Minibinder variants against an N-acetyltransferase domain-containing protein

Target, an N-acetyltransferase domain-containing protein: MSIQLATSNDLEWVNNHYESIGFVPSDLTRDTVAIITYNNEYAGVGRLVQIDENTIEMGGIFILPKFRGLQLAGELVSFLVQTAKKLQILNVYCLPFEELENFYKKYGYTEVDTTKEVVHPIILKKYNWCLENYDKHVLLFKL

Starting binder: PRWKRRYALAREAAEPYVRRFRRRVEASDADRLPRYFDFTVRDDDGDEFFVIASLTWKRGEPIELLLFGPERSRG

The two are predicted to dock like this:
């Protein structure tokens, strides 16, 4: 098992996956994409999307079905959290489904109270869209 | 690939916003940067997708359009 930052050679695989699940493709000039490999196979992907100089969204976390149950999502999230800290970005958000609350809390995320804290407009638009379009409740988390 | 086509359609759909923003820049109204907006695009298969965008400008540089989409959390 290893985790590496994606390069241009990986981008086609990454973006074909993101398109298949309805996500906007990544651009390596703005996004940090991490790929986890297991037994020399692509096993999963996740990303930090640069919103502006002070704001990142962590998302796009996906483990291929054949590699689930090996705790790879946790390794990938841990790697991306450490990467975000190295970048010294002031605001790091994620938008998990409610059933993942305890999973993300393990990595330092806490829920944002939008009545007490200013949240980047892009993040708010994503959050509101999620609340309107998913049957499951979505949380607004910040590191 | 389908994501390249969706991206091109999103950029095309953003063009009226880019034109309106350019007019404000030309009118020396640029101090109100950045601007954030969202819209829905229909792809070639008739499926709709949601796009979030920012427009920014800095003196001496081209207008920058960045596209973002909603993401689903997955384990």
């Amino acid at each position: 098992m290893s985790i590496q930052l994606a390069t241009s050679n990986d981008l086609e695989w990454v973006n074909n996956h993101y398109e298949s699940i309805g996500f906007v493709p990544s651009d390596l000039t703005r996004d940090t994409v991490a790929i986890i490999t297991y037994n020399n196979e692509y096993a999963g992907v996740g990303r930090l999307v640069q919103i502006d100089e002070n704001t990142i969204e962590m998302g796009g976390i996906f483990i291929l079905p054949k590699f689930r149950g090996l705790q790879l999502a946790g390794e990938l999230v841990s790697f991306l959290v450490q990467t975000a800290k190295k970048l010294q970005i002031l605001n790091v958000y994620c938008l998990p489904f409610e059933e993942l609350e305890n999973f993300y809390k393990k990595y330092g995320y806490t829920e944002v109270d939008t009545t007490k804290e200013v949240v980047h407009p892009i993040i708010l638009k994503k959050y509101n869209w999620c609340l309107e379009n998913y049957d499951k409740h979505v949380l607004l988390f910040k590191l | 690939p389908r994501w390249k086509r969706r991206y091109a359609l999103a950029r095309e759909a953003a063009e009226p916003y880019v034109r309106r923003f350019r007019r404000r820049v030309e009118a020396s109204d640029a101090d109100r940067l950045p601007r954030y907006f969202d819209f829905t695009v229909r792809d070639d298969d008739g499926d709709e997708f949601f796009v979030i965008a920012s427009l920014t400008w800095k003196r001496g540089e081209p207008i920058e359009l960045l596209l973002f989409g909603p993401e689903r959390s997955r384990g």

All structures and outcomes here are computed predictions, with no experiment to confirm them.

Mutant 1. Owing to F50H, the complex is predicted to strengthen relative to the starting binder. Phe50, on the binder's second strand, rests against target Trp129, and His50 keeps the same partner. A smaller, more polar ring may suit this spot, though the contacts alone do not explain the gain. His50 is carried forward in the new baseline.

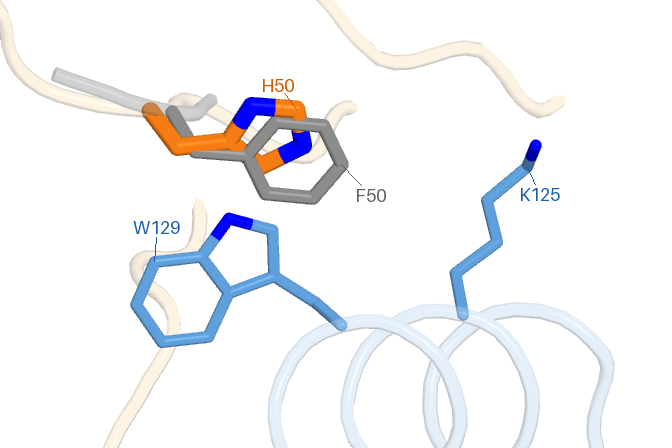
F50H, with the old side chain in gray, the new one in orange, and target Lys125 and Trp129 in blue. Throughout, dashed lines are the polar contacts of just the one model drawn; the text goes by what most predictions agree on, which may be fewer bonds.

Mutant 2. When it comes to E64L, predicted binding gets far worse. In the baseline, Glu64 on the binder's third strand forms a salt bridge with target Arg30. Leucine has no charge to offer the arginine, and the mutant cannot be placed reliably on the target, plausibly because that pairing is gone. Glu64 stays.

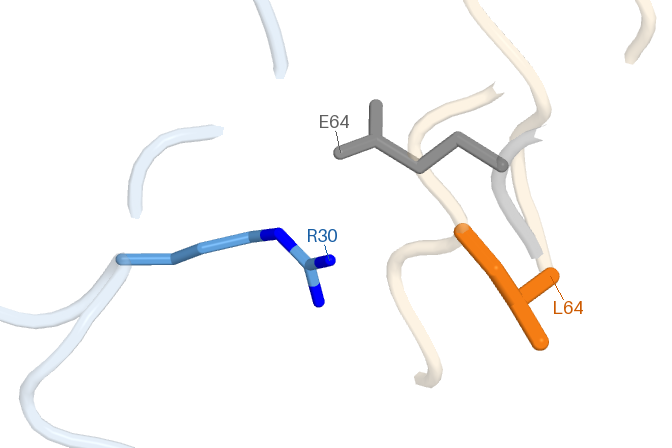
E64L beside target Arg30.

Mutant 3. The L67F variant shows better predicted binding. Leu67, on the binder's third strand, only grazes target Val24, whereas Phe67 makes a backbone hydrogen bond to target Arg30. The ring may therefore help indirectly, by settling the strand. The gain comes even though binder Arg2 loses a salt bridge to target Glu19 and binder Trp3 loses contact with target Asn15 and Asn16. Phe67 joins the baseline.

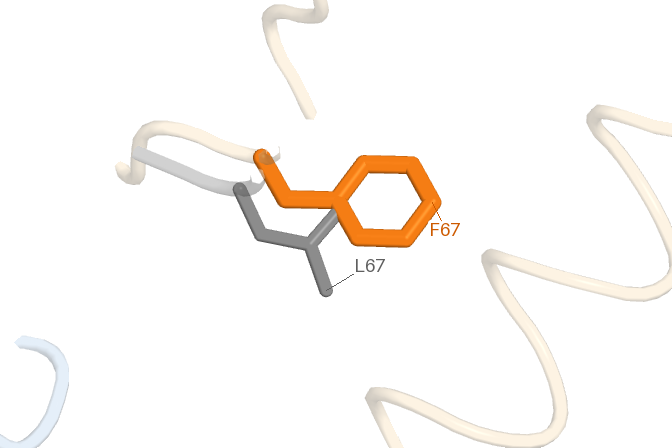
L67F, with no target residue near enough to be drawn.

Mutant 4. Status of S73I: predicted affinity is about the same as the baseline's. Ser73, in the binder's C-terminal loop, just brushes target Phe97, and Ile73 finds no lasting partner. Binder Phe68 also slips off target Val49. The added hydrophobic bulk appears to have nothing to bury against in this pose, and Ser73 is kept.

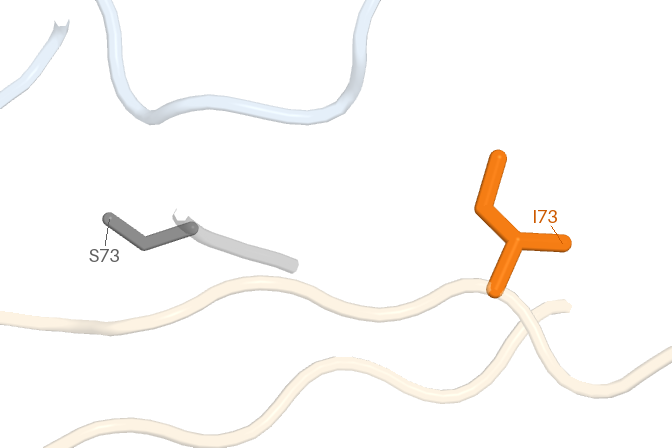
S73I, with the old binder overlaid on the new pose and no target residue close enough to show.

Mutant 5. For W3Y, the predicted consequence is that binding worsens sharply. Trp3, in the binder's first helix, lies against target Glu19, Val24 and Pro25, while the tyrosine mutant has no dependable bound arrangement. Tyrosine is still aromatic, but its single ring probably covers this patch less well than the broad indole. The baseline keeps Trp3.

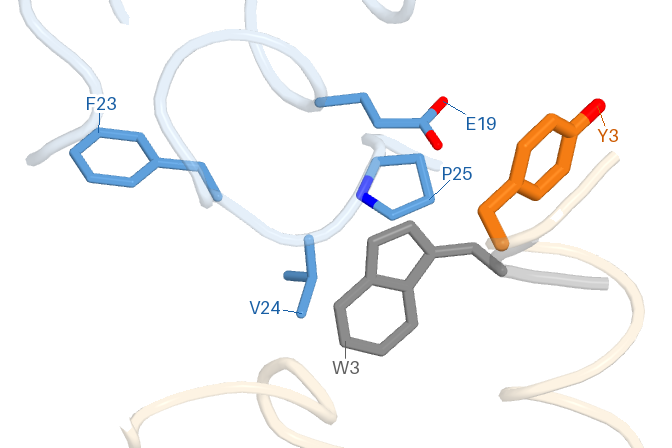
W3Y overlaid on the baseline pose, with target Glu19, Phe23, Val24 and Pro25.

Mutant 6. The swap under evaluation is Y36R, and the result is predicted to be a far looser binder than the baseline. Tyr36, on the binder's first strand, sits against target His120, Pro121 and Ile122. With arginine, the binder's placement becomes uncertain. A flexible, charged chain likely replaces the ring's packing poorly, and nearby target Lys125 and Lys126 may repel it. Tyr36 remains.

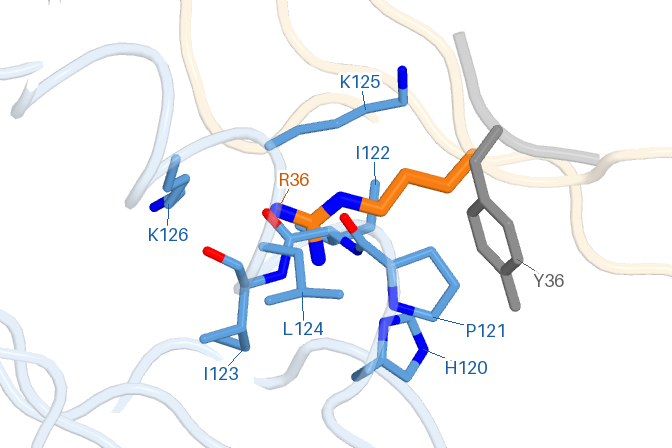
Y36R overlaid on the baseline pose, with the target stretch from His120 to Lys126.

Mutant 7. Owing to F67E, the modelled complex weakens greatly. Binder Phe67 hydrogen bonds through its backbone to target Arg30. Glutamate could in principle keep that bond and add a salt bridge, yet no convincing complex emerges. Taken with the leucine result, this suggests that a large hydrophobic side chain helps hold the third strand in place. Phe67 is retained.

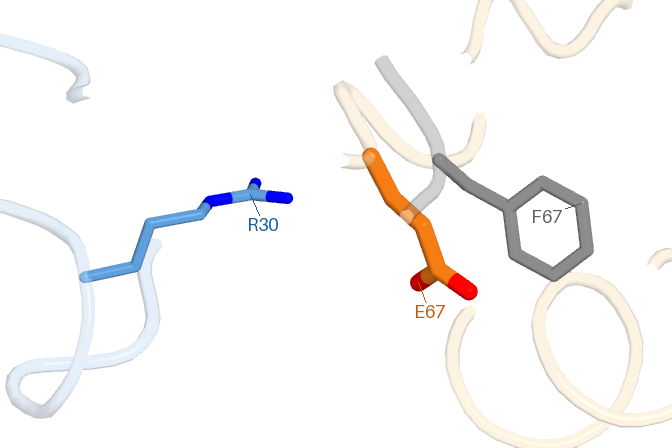
F67E beside target Arg30.

Mutant 8. Turning to D38H, computed binding to the target gets much worse. Asp38, on the binder's first strand, lies against target Lys125 and forms a salt bridge with it. The histidine mutant yields no trustworthy pose. Histidine is bulkier and mostly uncharged at neutral pH, so the missing negative charge is a likely cause. The swap is dropped.

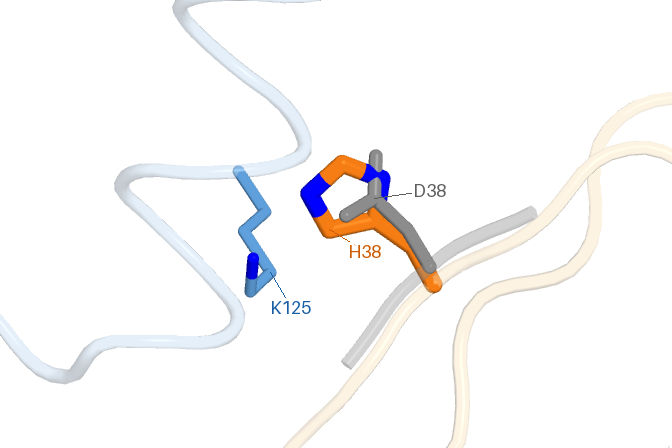
D38H overlaid on the baseline pose, with target Lys125.

Mutant 9. The R72P variant shows better predicted binding. Arg72, in the binder's C-terminal loop, touches only target Tyr134, while Pro72 nestles among target Phe97, Cys130 and Tyr134. Its neighbors gain too: binder Glu71 hydrogen bonds to the backbone of target Val24, and binder Ser73 pairs backbone to backbone with target Gly60 and Ile61. Proline's rigid ring probably both fills a hydrophobic recess and shapes the loop for these bonds. Pro72 enters the baseline alongside His50 and Phe67.

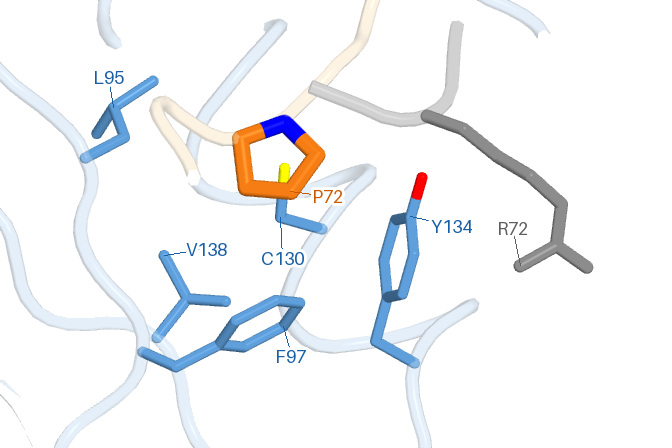
R72P, with the old binder overlaid on the new pose, among target Leu95, Phe97, Cys130, Tyr134 and Val138.

Mutant 10. Status of P72I: predicted affinity is greatly diminished versus the baseline. Binder Pro72 fits against target Phe97, Cys130 and Tyr134, but the isoleucine mutant has no well-defined position on the target. Hydrophobicity alone seems insufficient here, as a branched side chain has a different shape and lacks proline's hold on the backbone. Pro72 stays.

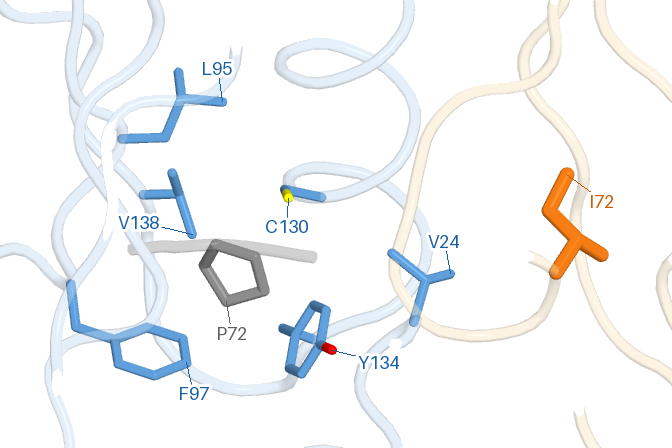
P72I overlaid on the baseline pose, with target residues including Phe97, Cys130 and Tyr134.

Mutant 11. For R20E, the prediction is that binding holds at about the baseline level. Position 20 lies in the binder's first helix, and neither arginine nor glutamate there keeps any steady contact with the target. That presumably explains why even a charge reversal matters so little. The baseline keeps Arg20.

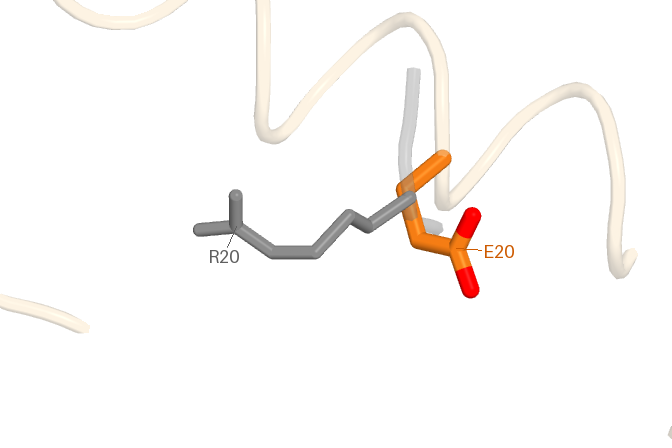
R20E, with no target residue within drawing range.

Mutant 12. With E71A under evaluation, the result is a looser predicted binder than the baseline. Glu71, in the binder's loop, leans on target Phe23 and hydrogen bonds to the backbone of target Val24. Ala71 still touches Phe23 and makes a backbone hydrogen bond to target Lys126, but the Val24 bond disappears, as do the bonds from binder Ser73 to target Gly60 and Ile61. The glutamate may act as a tether for the loop, and it is kept.

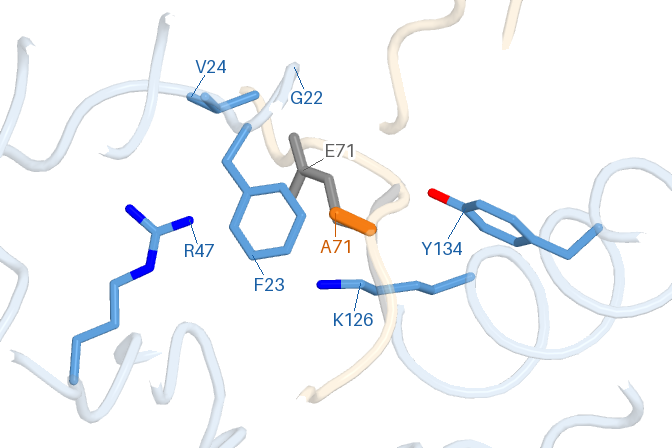
E71A with target Gly22, Phe23, Val24, Arg47, Lys126 and Tyr134.

Mutant 13. Owing to E71G, the complex is expected to weaken. In place of glutamate's hold on target Phe23 and Val24, binder Gly71 only skims several target residues, including Lys126, Trp129 and Tyr134. Binder Phe67 and Phe68 lose their contacts with target Arg30, and binder Ser73 loses its bond to target Gly60. Removing the side chain probably leaves the loop and the adjoining strand more mobile. The baseline is unchanged.

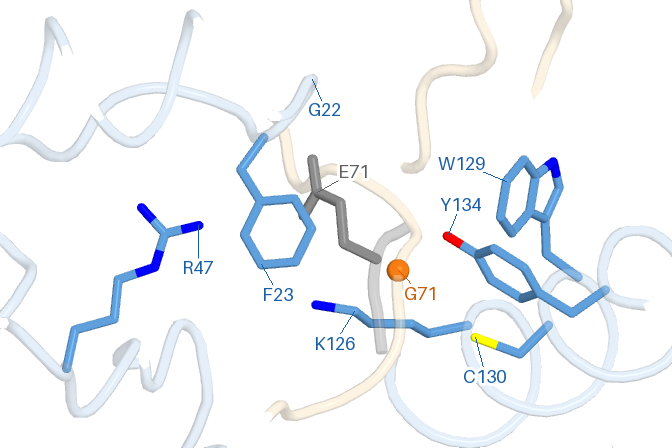
E71G with target residues including Phe23, Arg47, Lys126, Trp129 and Tyr134.

Mutant 14. When it comes to F68V, predicted binding gets far worse. Phe68, on the binder's third strand, spans target Arg30, Val49, Ile51 and Ile122, of which Val68 reaches only Ile122. Binder Ser73 also loses its bonds to target Gly60 and Ile61 and its packing against target Leu95. New contacts from the binder's first helix to target Glu19 and Val24 do not compensate. Valine appears too short to bridge this largely hydrophobic patch, and Phe68 stays.

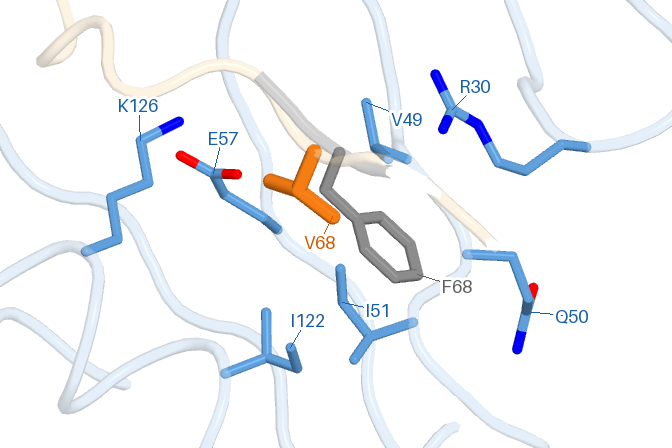
F68V with target residues including Arg30, Val49, Ile51 and Ile122.

Mutant 15. The Y36L variant shows much poorer modelled binding. On the binder's first strand, Leu36 keeps tyrosine's contacts with target Pro121 and Ile122 but trades target His120 for Lys125. Binder Ile52 loses target Ile122, and binder Trp3 loses target Val24 while gaining Asn15. Since both arginine and leucine fare badly, the site seems to prefer a flat aromatic ring that reaches His120. Tyr36 is retained.

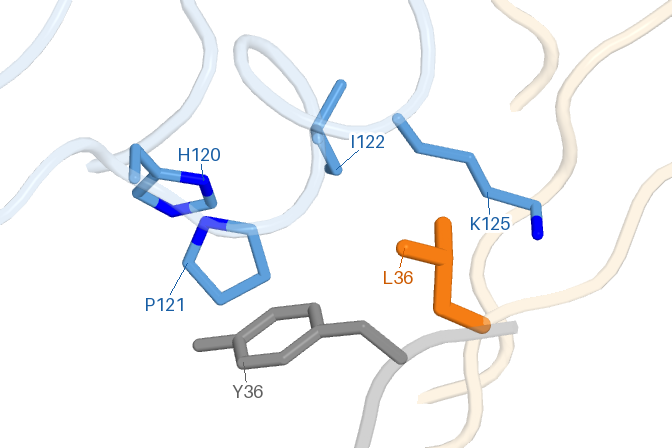
Y36L with target His120, Pro121, Ile122 and Lys125.

Mutant 16. Status of E71I: computed affinity falls far below the baseline's. Binder Glu71 engages target Phe23 and the backbone of Val24, whereas the isoleucine mutant cannot be positioned with any certainty. Its side chain cannot accept a hydrogen bond, and its branching may also crowd the loop, which would explain a heavier penalty than for alanine or glycine. The swap is set aside.

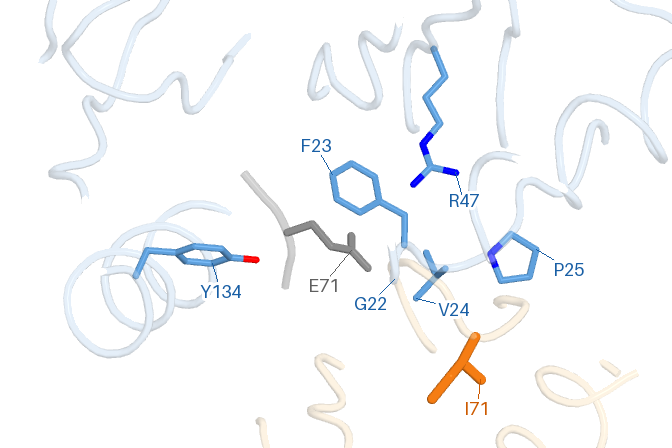
E71I overlaid on the baseline pose, with target residues including Phe23, Val24 and Arg47.

Mutant 17. For E71D, the predicted consequence is that binding worsens. Binder Asp71 preserves glutamate's contacts with target Phe23 and Val24 and adds a salt bridge to target Arg47. However, binder Ser73 loses its backbone bonds to target Gly60 and Ile61. Being one methylene shorter, aspartate may pull the loop out of place to reach its partners, so a local gain need not help the whole interface. Glu71 remains.

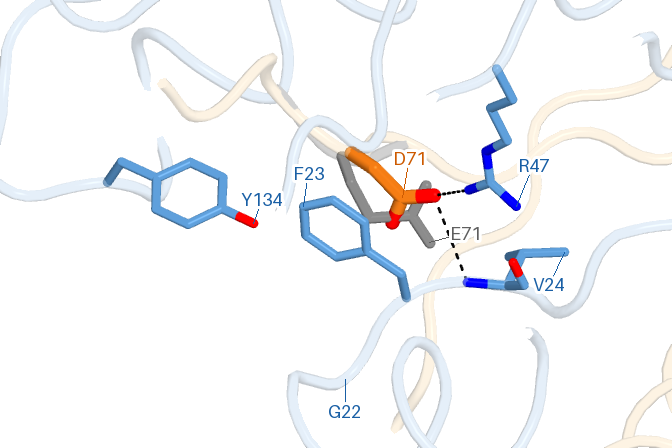
E71D with target Gly22, Phe23, Val24, Arg47 and Tyr134.

Mutant 18. The swap being evaluated is F68L, and the mutant is predicted to bind far more loosely than the baseline. Binder Leu68 keeps target Ile51 and picks up Lys126, but gives up Arg30, Val49 and Ile122. Binder Ser73 loses hydrogen bonds to target Met58, Gly60 and Ile61, and extra packing by binder Tyr7, Leu66 and Pro72 does not restore the balance. As with valine, a smaller aliphatic side chain seems unable to match the ring's reach. Phe68 is kept.

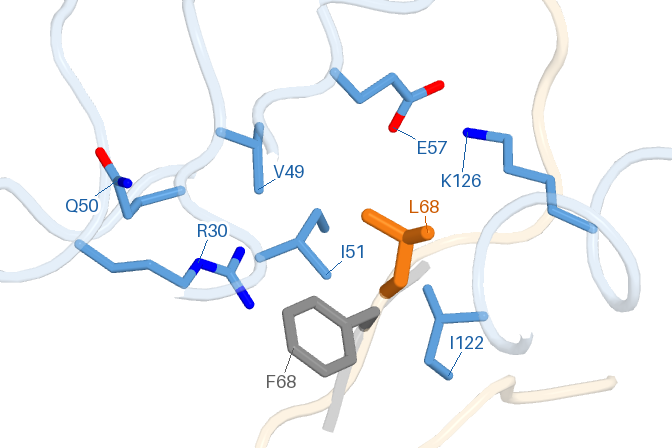
F68L with target residues including Arg30, Val49, Ile51, Ile122 and Lys126.

Mutant 19. Owing to H50W, the predicted complex weakens greatly. On the binder's second strand, Trp50 keeps histidine's contact with target Trp129 and adds target Lys125. The loop contacts shift as well: binder Glu71 gains a salt bridge to target Lys126, binder Pro72 exchanges target Phe97 for Phe23, and binder Ser73 loses its bonds to target Gly60 and Ile61. The bulky indole may displace the loop, consistent with the smallest of the three rings tried here faring best. His50 stays.

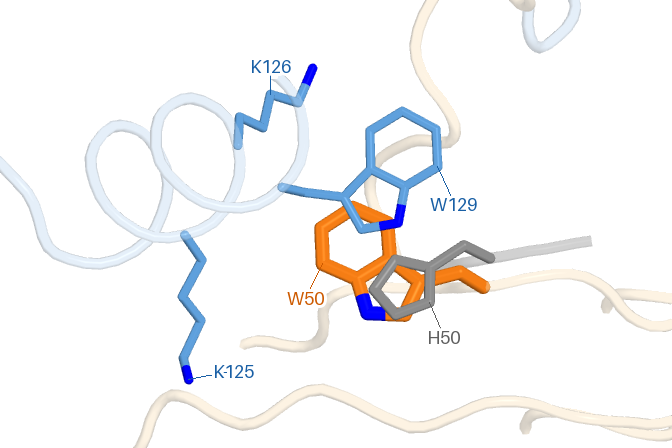
H50W with target Lys125, Lys126 and Trp129.

The best design overall carries F50H, L67F and R72P, and is predicted to bind far better than the starting binder, with a confidently modelled interface.

Final binder: PRWKRRYALAREAAEPYVRRFRRRVEASDADRLPRYFDFTVRDDDGDEFHVIASLTWKRGEPIELLFFGPEPSRG

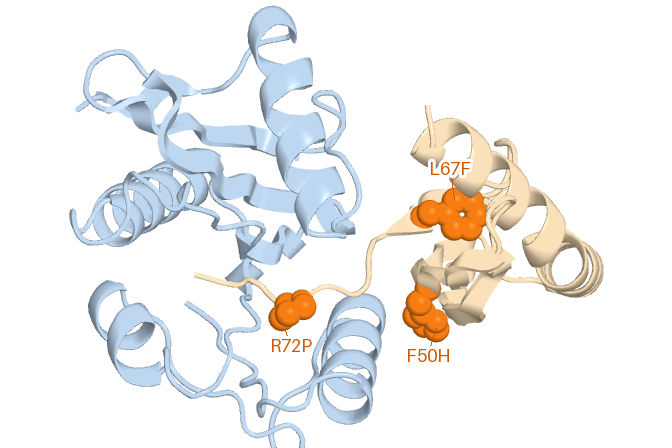
The whole final complex, with the target in pale blue, the binder in pale orange, and side chains that differ from the start as orange spheres.

The predictions favor a binder with well-sized aromatic anchors: Trp3 against target Glu19, Val24 and Pro25, Tyr36 against target His120 to Ile122, and Phe68 across target Arg30, Val49, Ile51 and Ile122. Beside target Trp129, they prefer a compact histidine at binder position 50. At binder position 67, whose backbone bonds to target Arg30, they prefer phenylalanine to leucine or glutamate. Acidic side chains are favored at binder Asp38, facing target Lys125, and at binder Glu64, although its salt bridge to target Arg30 appears in an earlier baseline and is not among the final contacts.

In the binder's C-terminal loop, the predictions favor the full length of Glu71 and the rigid ring of Pro72, a combination that accompanies backbone pairing of binder Ser73 with target Gly60 and Ile61. They argue against shrinking the aromatic anchors, enlarging position 50, removing those acidic groups, or placing isoleucine at positions 71 and 72. An added salt bridge or packing contact does not improve predicted binding in any mutant that also loses the loop's backbone pairing.